User: The target is a type II toxin-antitoxin system HicA family toxin from Acetobacteraceae.

Target sequence: MKRRFRKGAREVILYAEALGYTCSITGHNTLRFCHPSVPKPVFGSAQTGDPRGLKNLRAELRRALAS

Starting minibinder: DDDDIYSIQTVRASSGNTFAIGRLEKDPNIIIVADTDGNTARSKLKGNIILVFDKKSNKWVRIEISDKDGEITDVKVIEEIQ

Model: All structures and outcomes here are computational predictions, untested by experiment.

User: The first candidate is E25N. The binder's loop residue E25 lies against target R4 and forms a salt bridge with it. What happens?

Model: Predicted affinity is about the same, so the starting design remains the reference. N25 hydrogen bonds to target K2, which may offset the lost salt bridge.

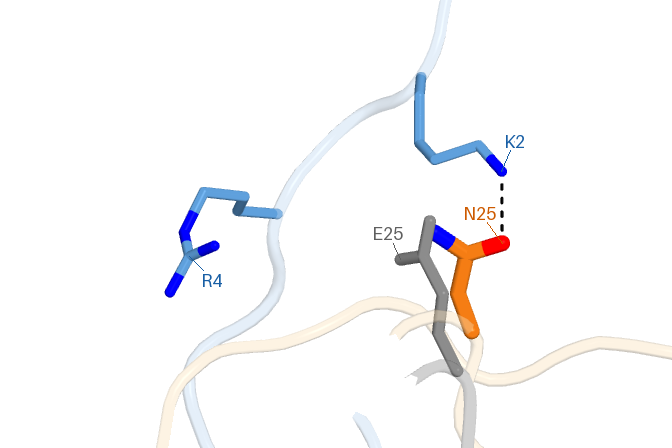
E25N with target K2 and R4, showing the old side chain in gray, the new one in orange and target residues in blue. These views use one predicted model apiece and draw its polar contacts as dashes; only those that persist from model to model count as bonds in the text.

User: What about E71K, in binder strand 8, where E71 rests against target K2?

Model: It underperforms in silico and is set aside. The binder cannot be placed reliably, so its new contacts are unknown. A lysine may be repelled by the target's positively charged N-terminal stretch.

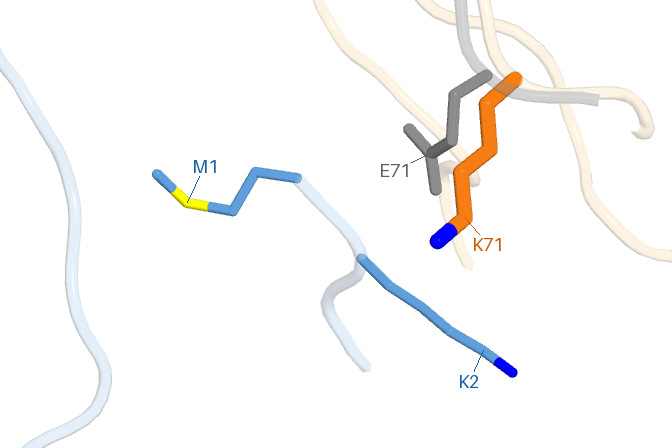
E71K with target M1 and K2.

User: A34, in binder strand 4, touches L14 on a target helix. How does A34V fare?

Model: The modelled interface improves, and this becomes the reference. V34 keeps the L14 contact and also reaches target Y15. Its extra methyl groups probably fill hydrophobic space that alanine leaves open.

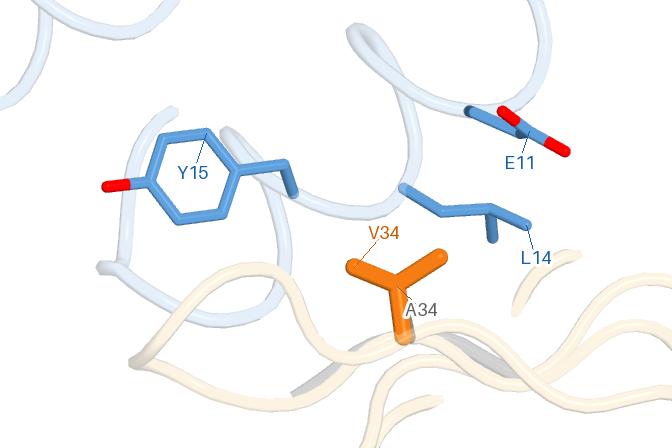
A34V with target E11, L14 and Y15.

User: And T40S? T40, in binder strand 5, sits against target E11.

Model: The modelled interaction hardly changes, and the reference keeps T40. S40 hydrogen bonds to E11, apparently an even trade for threonine's packing.

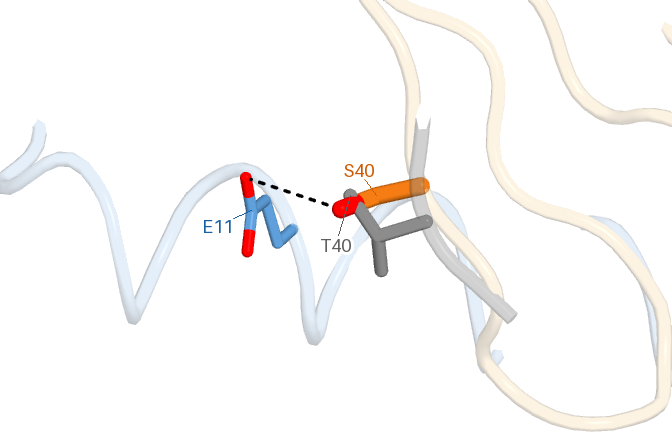
T40S with target E11.

User: Next is I5T/D37P. I5, in binder strand 1, pairs its backbone with target F5 and contacts F5, R10 and L14. The binder's loop residue D37 now only grazes target Y15 and R62.

Model: This is a poorer predicted binder, with no dependable placement, and is dropped. Threonine may be too small and polar for that patch, or proline may distort the loop. Their effects cannot be separated.

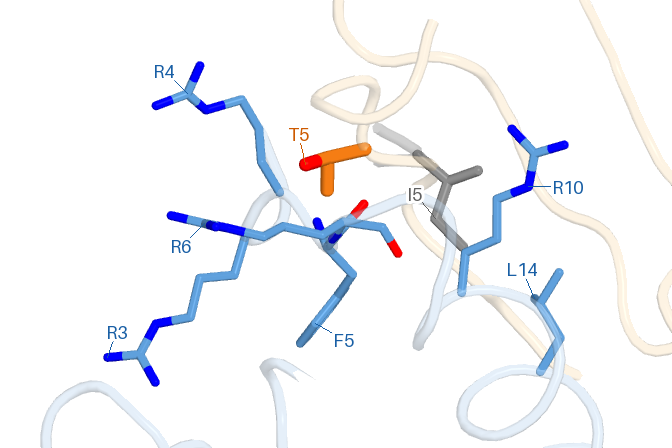
I5T, laid onto the earlier design's pose, with target R3, R4, F5, R6, R10 and L14.

User: What does Y6E/Q9F do? Y6, in binder strand 1, leans on target K2, while Q9, in strand 2, has no consistent target contact.

Model: Predicted affinity falls, so neither is kept. E6 only brushes target M1, F9 finds no regular partner, and binder I5 loses its backbone hydrogen bond to target F5. Removing the tyrosine may loosen the strand pairing, though Q9F could contribute.

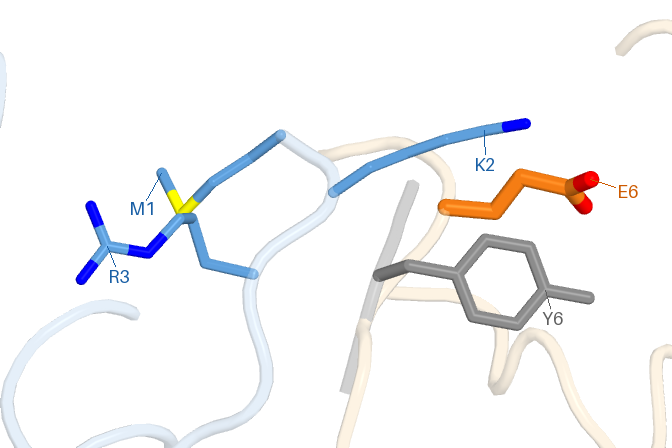
Y6E with target M1, K2 and R3.

User: Consider L24K/D35E. L24, in binder strand 3, lightly touches target R10, and D35, in strand 4, skims target Y15 and A18.

Model: The modelled interface deteriorates sharply, leaving no trustworthy arrangement, and the reference stands. Lysine could repel target R10, and the longer glutamate could fit poorly beside the helix, but this candidate isolates neither.

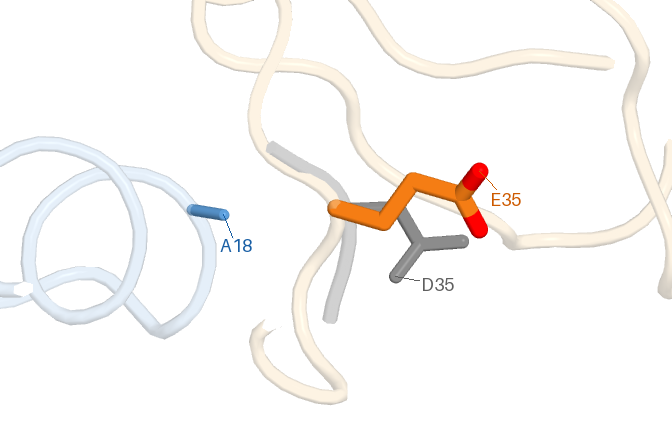
D35E, laid onto the earlier design's pose, with target A18.

User: G22, in binder strand 3, is just within reach of target L14. What comes of G22A?

Model: It outperforms the reference in silico and is carried forward with V34. A22 sits against L14, so its methyl group likely fills a small hydrophobic gap. Replacing glycine may also steady the strand.

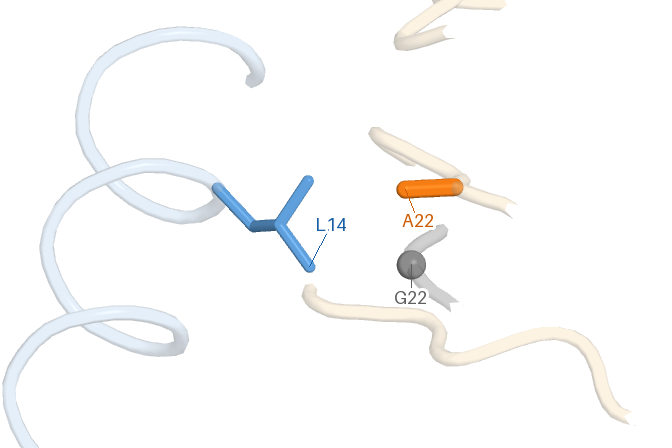
G22A with target L14.

User: How about E71N? In this reference, binder E71 makes only glancing contact with target K2.

Model: It performs about equally in silico, and E71 stays. N71 has no lasting target contact. Elsewhere, binder D3 loses its backbone hydrogen bond to target R10, and binder I5 loses contact with target L14, at no evident cost. Together with E71K, this suggests that avoiding a positive charge here matters more than keeping a negative one.

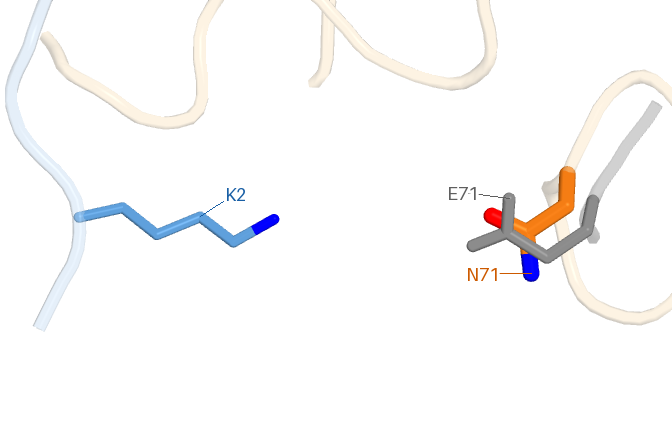
E71N with target K2.

User: What happens with A22D, at the binder alanine that now meets target L14?

Model: Predicted affinity falls steeply, so A22 is retained. No reliable complex emerges. Aspartate probably places a charge against a hydrophobic leucine, where losing its surrounding water is costly.

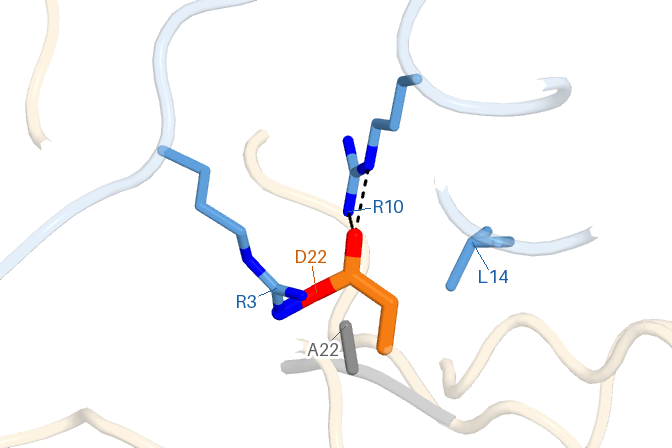
A22D with target R3, R10 and L14.

User: And V34I? Binder V34 contacts target L14 and Y15.

Model: The modelled interaction gets much weaker, and V34 stays. The binder's position is uncertain, so contacts cannot explain this. Since valine beats both alanine and isoleucine, the likely cause is a tight space that one more carbon overfills.

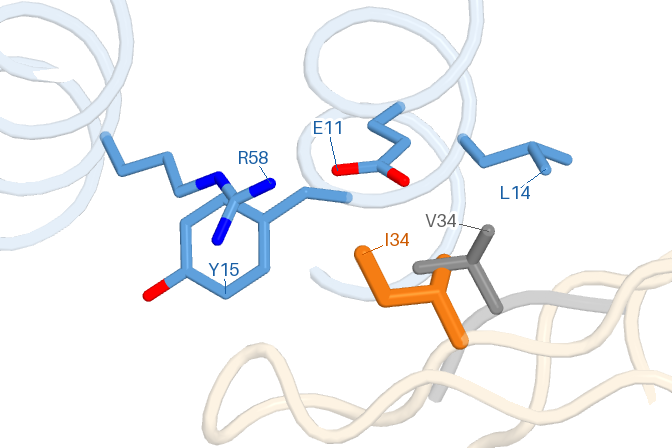
V34I with target E11, L14, Y15 and R58.

User: Next is D1L/D35E. D1, at the binder's N-terminus, has no persistent target contact, and binder D35 lies at the fringe of target Y15 and A18.

Model: This candidate underperforms badly in silico, has no well-defined docking position and is discarded. It shares D35E with L24K/D35E, which casts suspicion on that substitution without clearing D1L.

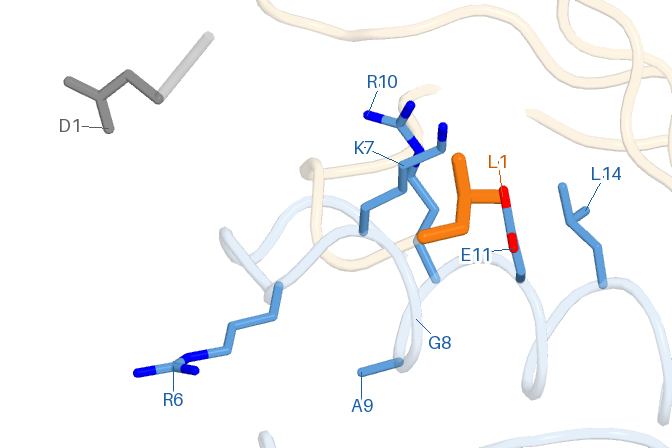
D1L, laid onto the earlier design's pose, with target residues including K7, R10, E11 and L14.

User: What about D35N alone, at that same binder position near target Y15 and A18?

Model: It is a far poorer predicted binder and cannot be placed with confidence, so D35 remains. Aspartate's faint target contacts do not explain the loss. Asparagine keeps the size and glutamate keeps the charge, so the position may need both, perhaps to support the binder's local structure.

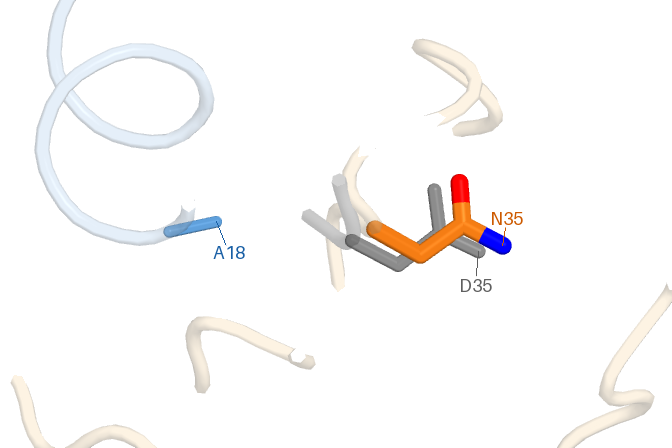
D35N with target A18.

User: How does D4E/I21L fare? D4, in binder strand 1, lies against target R4, and I21, in strand 3, has marginal contact with target L14.

Model: Predicted affinity rises, and both substitutions enter the reference. E4 now lies against target K2, while L21 still only grazes L14. Binder D3 pairs its backbone with target F5, and binder D1 replaces D3 in making a backbone hydrogen bond to target R10. Binder K26 also comes near target R4, a like charge. The rearranged strand pairing may outweigh that repulsion, but neither substitution can be credited alone.

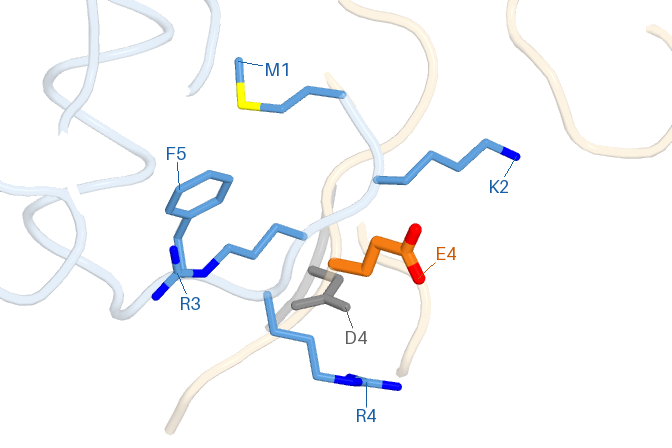
D4E with target M1, K2, R3, R4 and F5.

User: The binder's loop residue T36 touches target A18 and makes a backbone hydrogen bond to target R62. What does T36I do?

Model: The modelled interface deteriorates, and T36 is kept. I36 preserves both contacts, but others shift. Binder I5 regains target L14, while the binder loses the hydrogen bonds from D1 to target R10 and from D3 to target F5, along with L24's packing against R10. The bulkier side chain may nudge the binder away from its strand pairing.

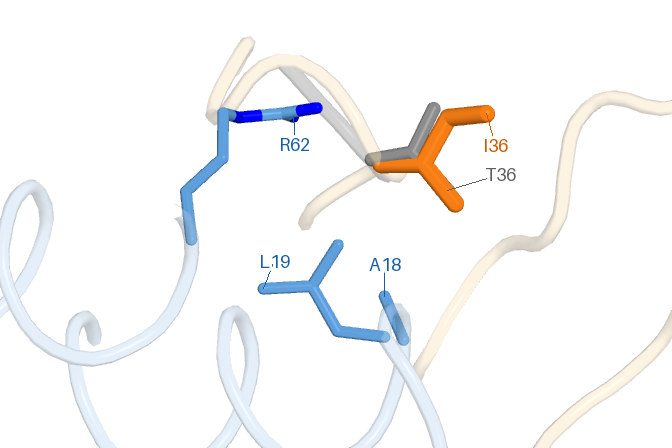
T36I with target A18, L19 and R62.

User: And I32L? I32, in binder strand 4, rests against target L14.

Model: The modelled interaction gets stronger, making this the reference. L32 contacts target R10 as well as L14. Binder I5 gains target I13, while binder L24 no longer packs against R10. Leucine branches farther from the backbone, which may help it reach the nonpolar stem of that arginine.

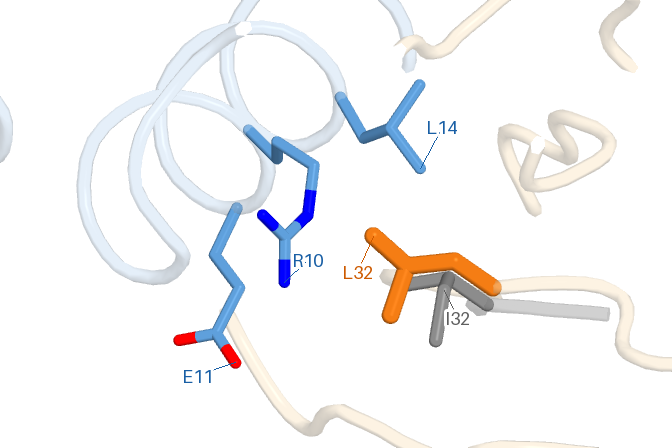
I32L with target R10, E11 and L14.

User: A20, in binder strand 3, contacts target L14, E17 and A18. What is the result of A20W?

Model: Predicted affinity falls a long way, and A20 stays. No credible placement results. Alanine already lies close against the helix, so tryptophan's large rings probably have no room.

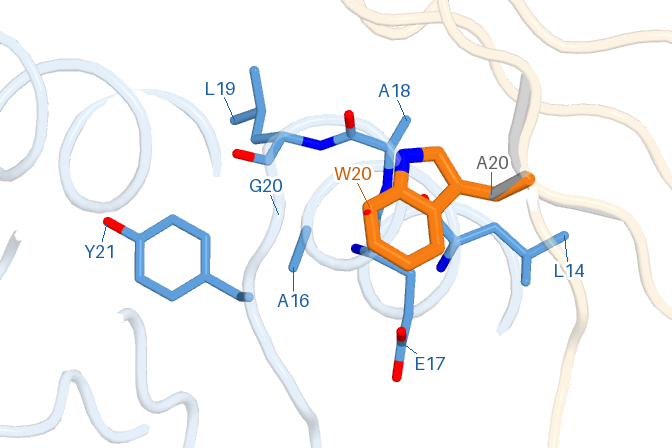
A20W, laid onto the earlier design's pose, with target residues including L14, E17, A18 and Y21.

User: What about K76R? K76, in binder strand 8, makes no regular contact with the target.

Model: It is neither a better nor a poorer predicted binder, so the reference is unchanged. R76 also lacks a steady target partner, consistent with a charge-preserving change outside the interface.

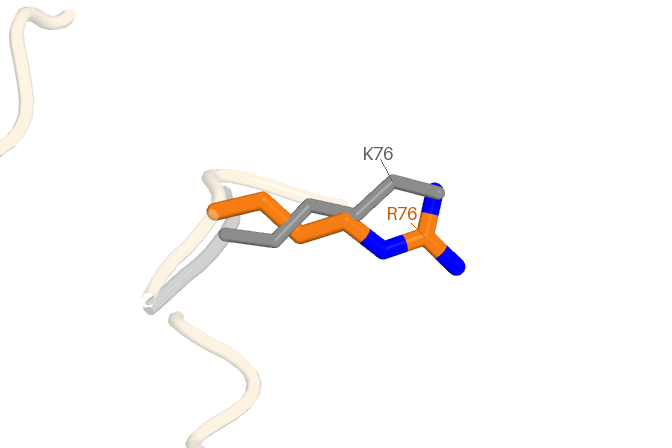
K76R, with no target residue close enough to be drawn.

User: Which design is best overall, and what does this target want from a binder?

Model: The best carries D4E/I21L/G22A/I32L/A34V. It far outperforms the starting design in silico, and its interface is predicted with confidence.

Final sequence: DDDEIYSIQTVRASSGNTFALARLEKDPNIILVVDTDGNTARSKLKGNIILVFDKKSNKWVRIEISDKDGEITDVKVIEEIQ

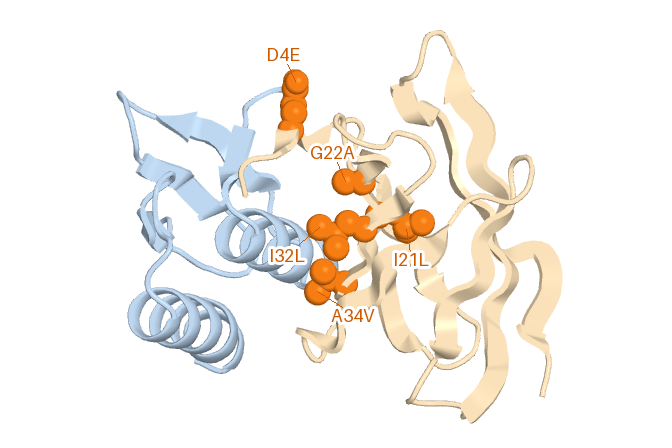
The whole final complex, with the target in pale blue, the binder in pale orange and side chains that differ from the start as orange spheres.

The predictions favor a closely fitted hydrophobic sheet against the target helix around L14. On the binder, that means small alanines at 20 and 22, leucine at 32 and valine at 34, with I8 also meeting target L14 and E17. Size and shape appear to matter as much as hydrophobicity: tryptophan at 20 and isoleucine at 34 are strongly disfavored, as is aspartate at 22.

They also favor an acidic binder N-terminus along the target's basic N-terminal stretch. Binder D3 pairs its backbone with target F5, E4 lies along target K2, R3 and R4, and the hydrophobic I5 meets target F5, R10 and I13. Keeping binder I5 and Y6 looks prudent, though each is changed only alongside another residue. Binder E25 and E71 form salt bridges with target R4 and K2, respectively. Either position tolerates asparagine in earlier designs, but lysine at 71 is disfavored.

Toward the other end of the helix, binder T36 meets target A18 and L19, and both T36 and D37 engage target R62. Here the predictions favor threonine over isoleucine at 36, and keeping aspartate at 35 even though it scarcely reaches the target.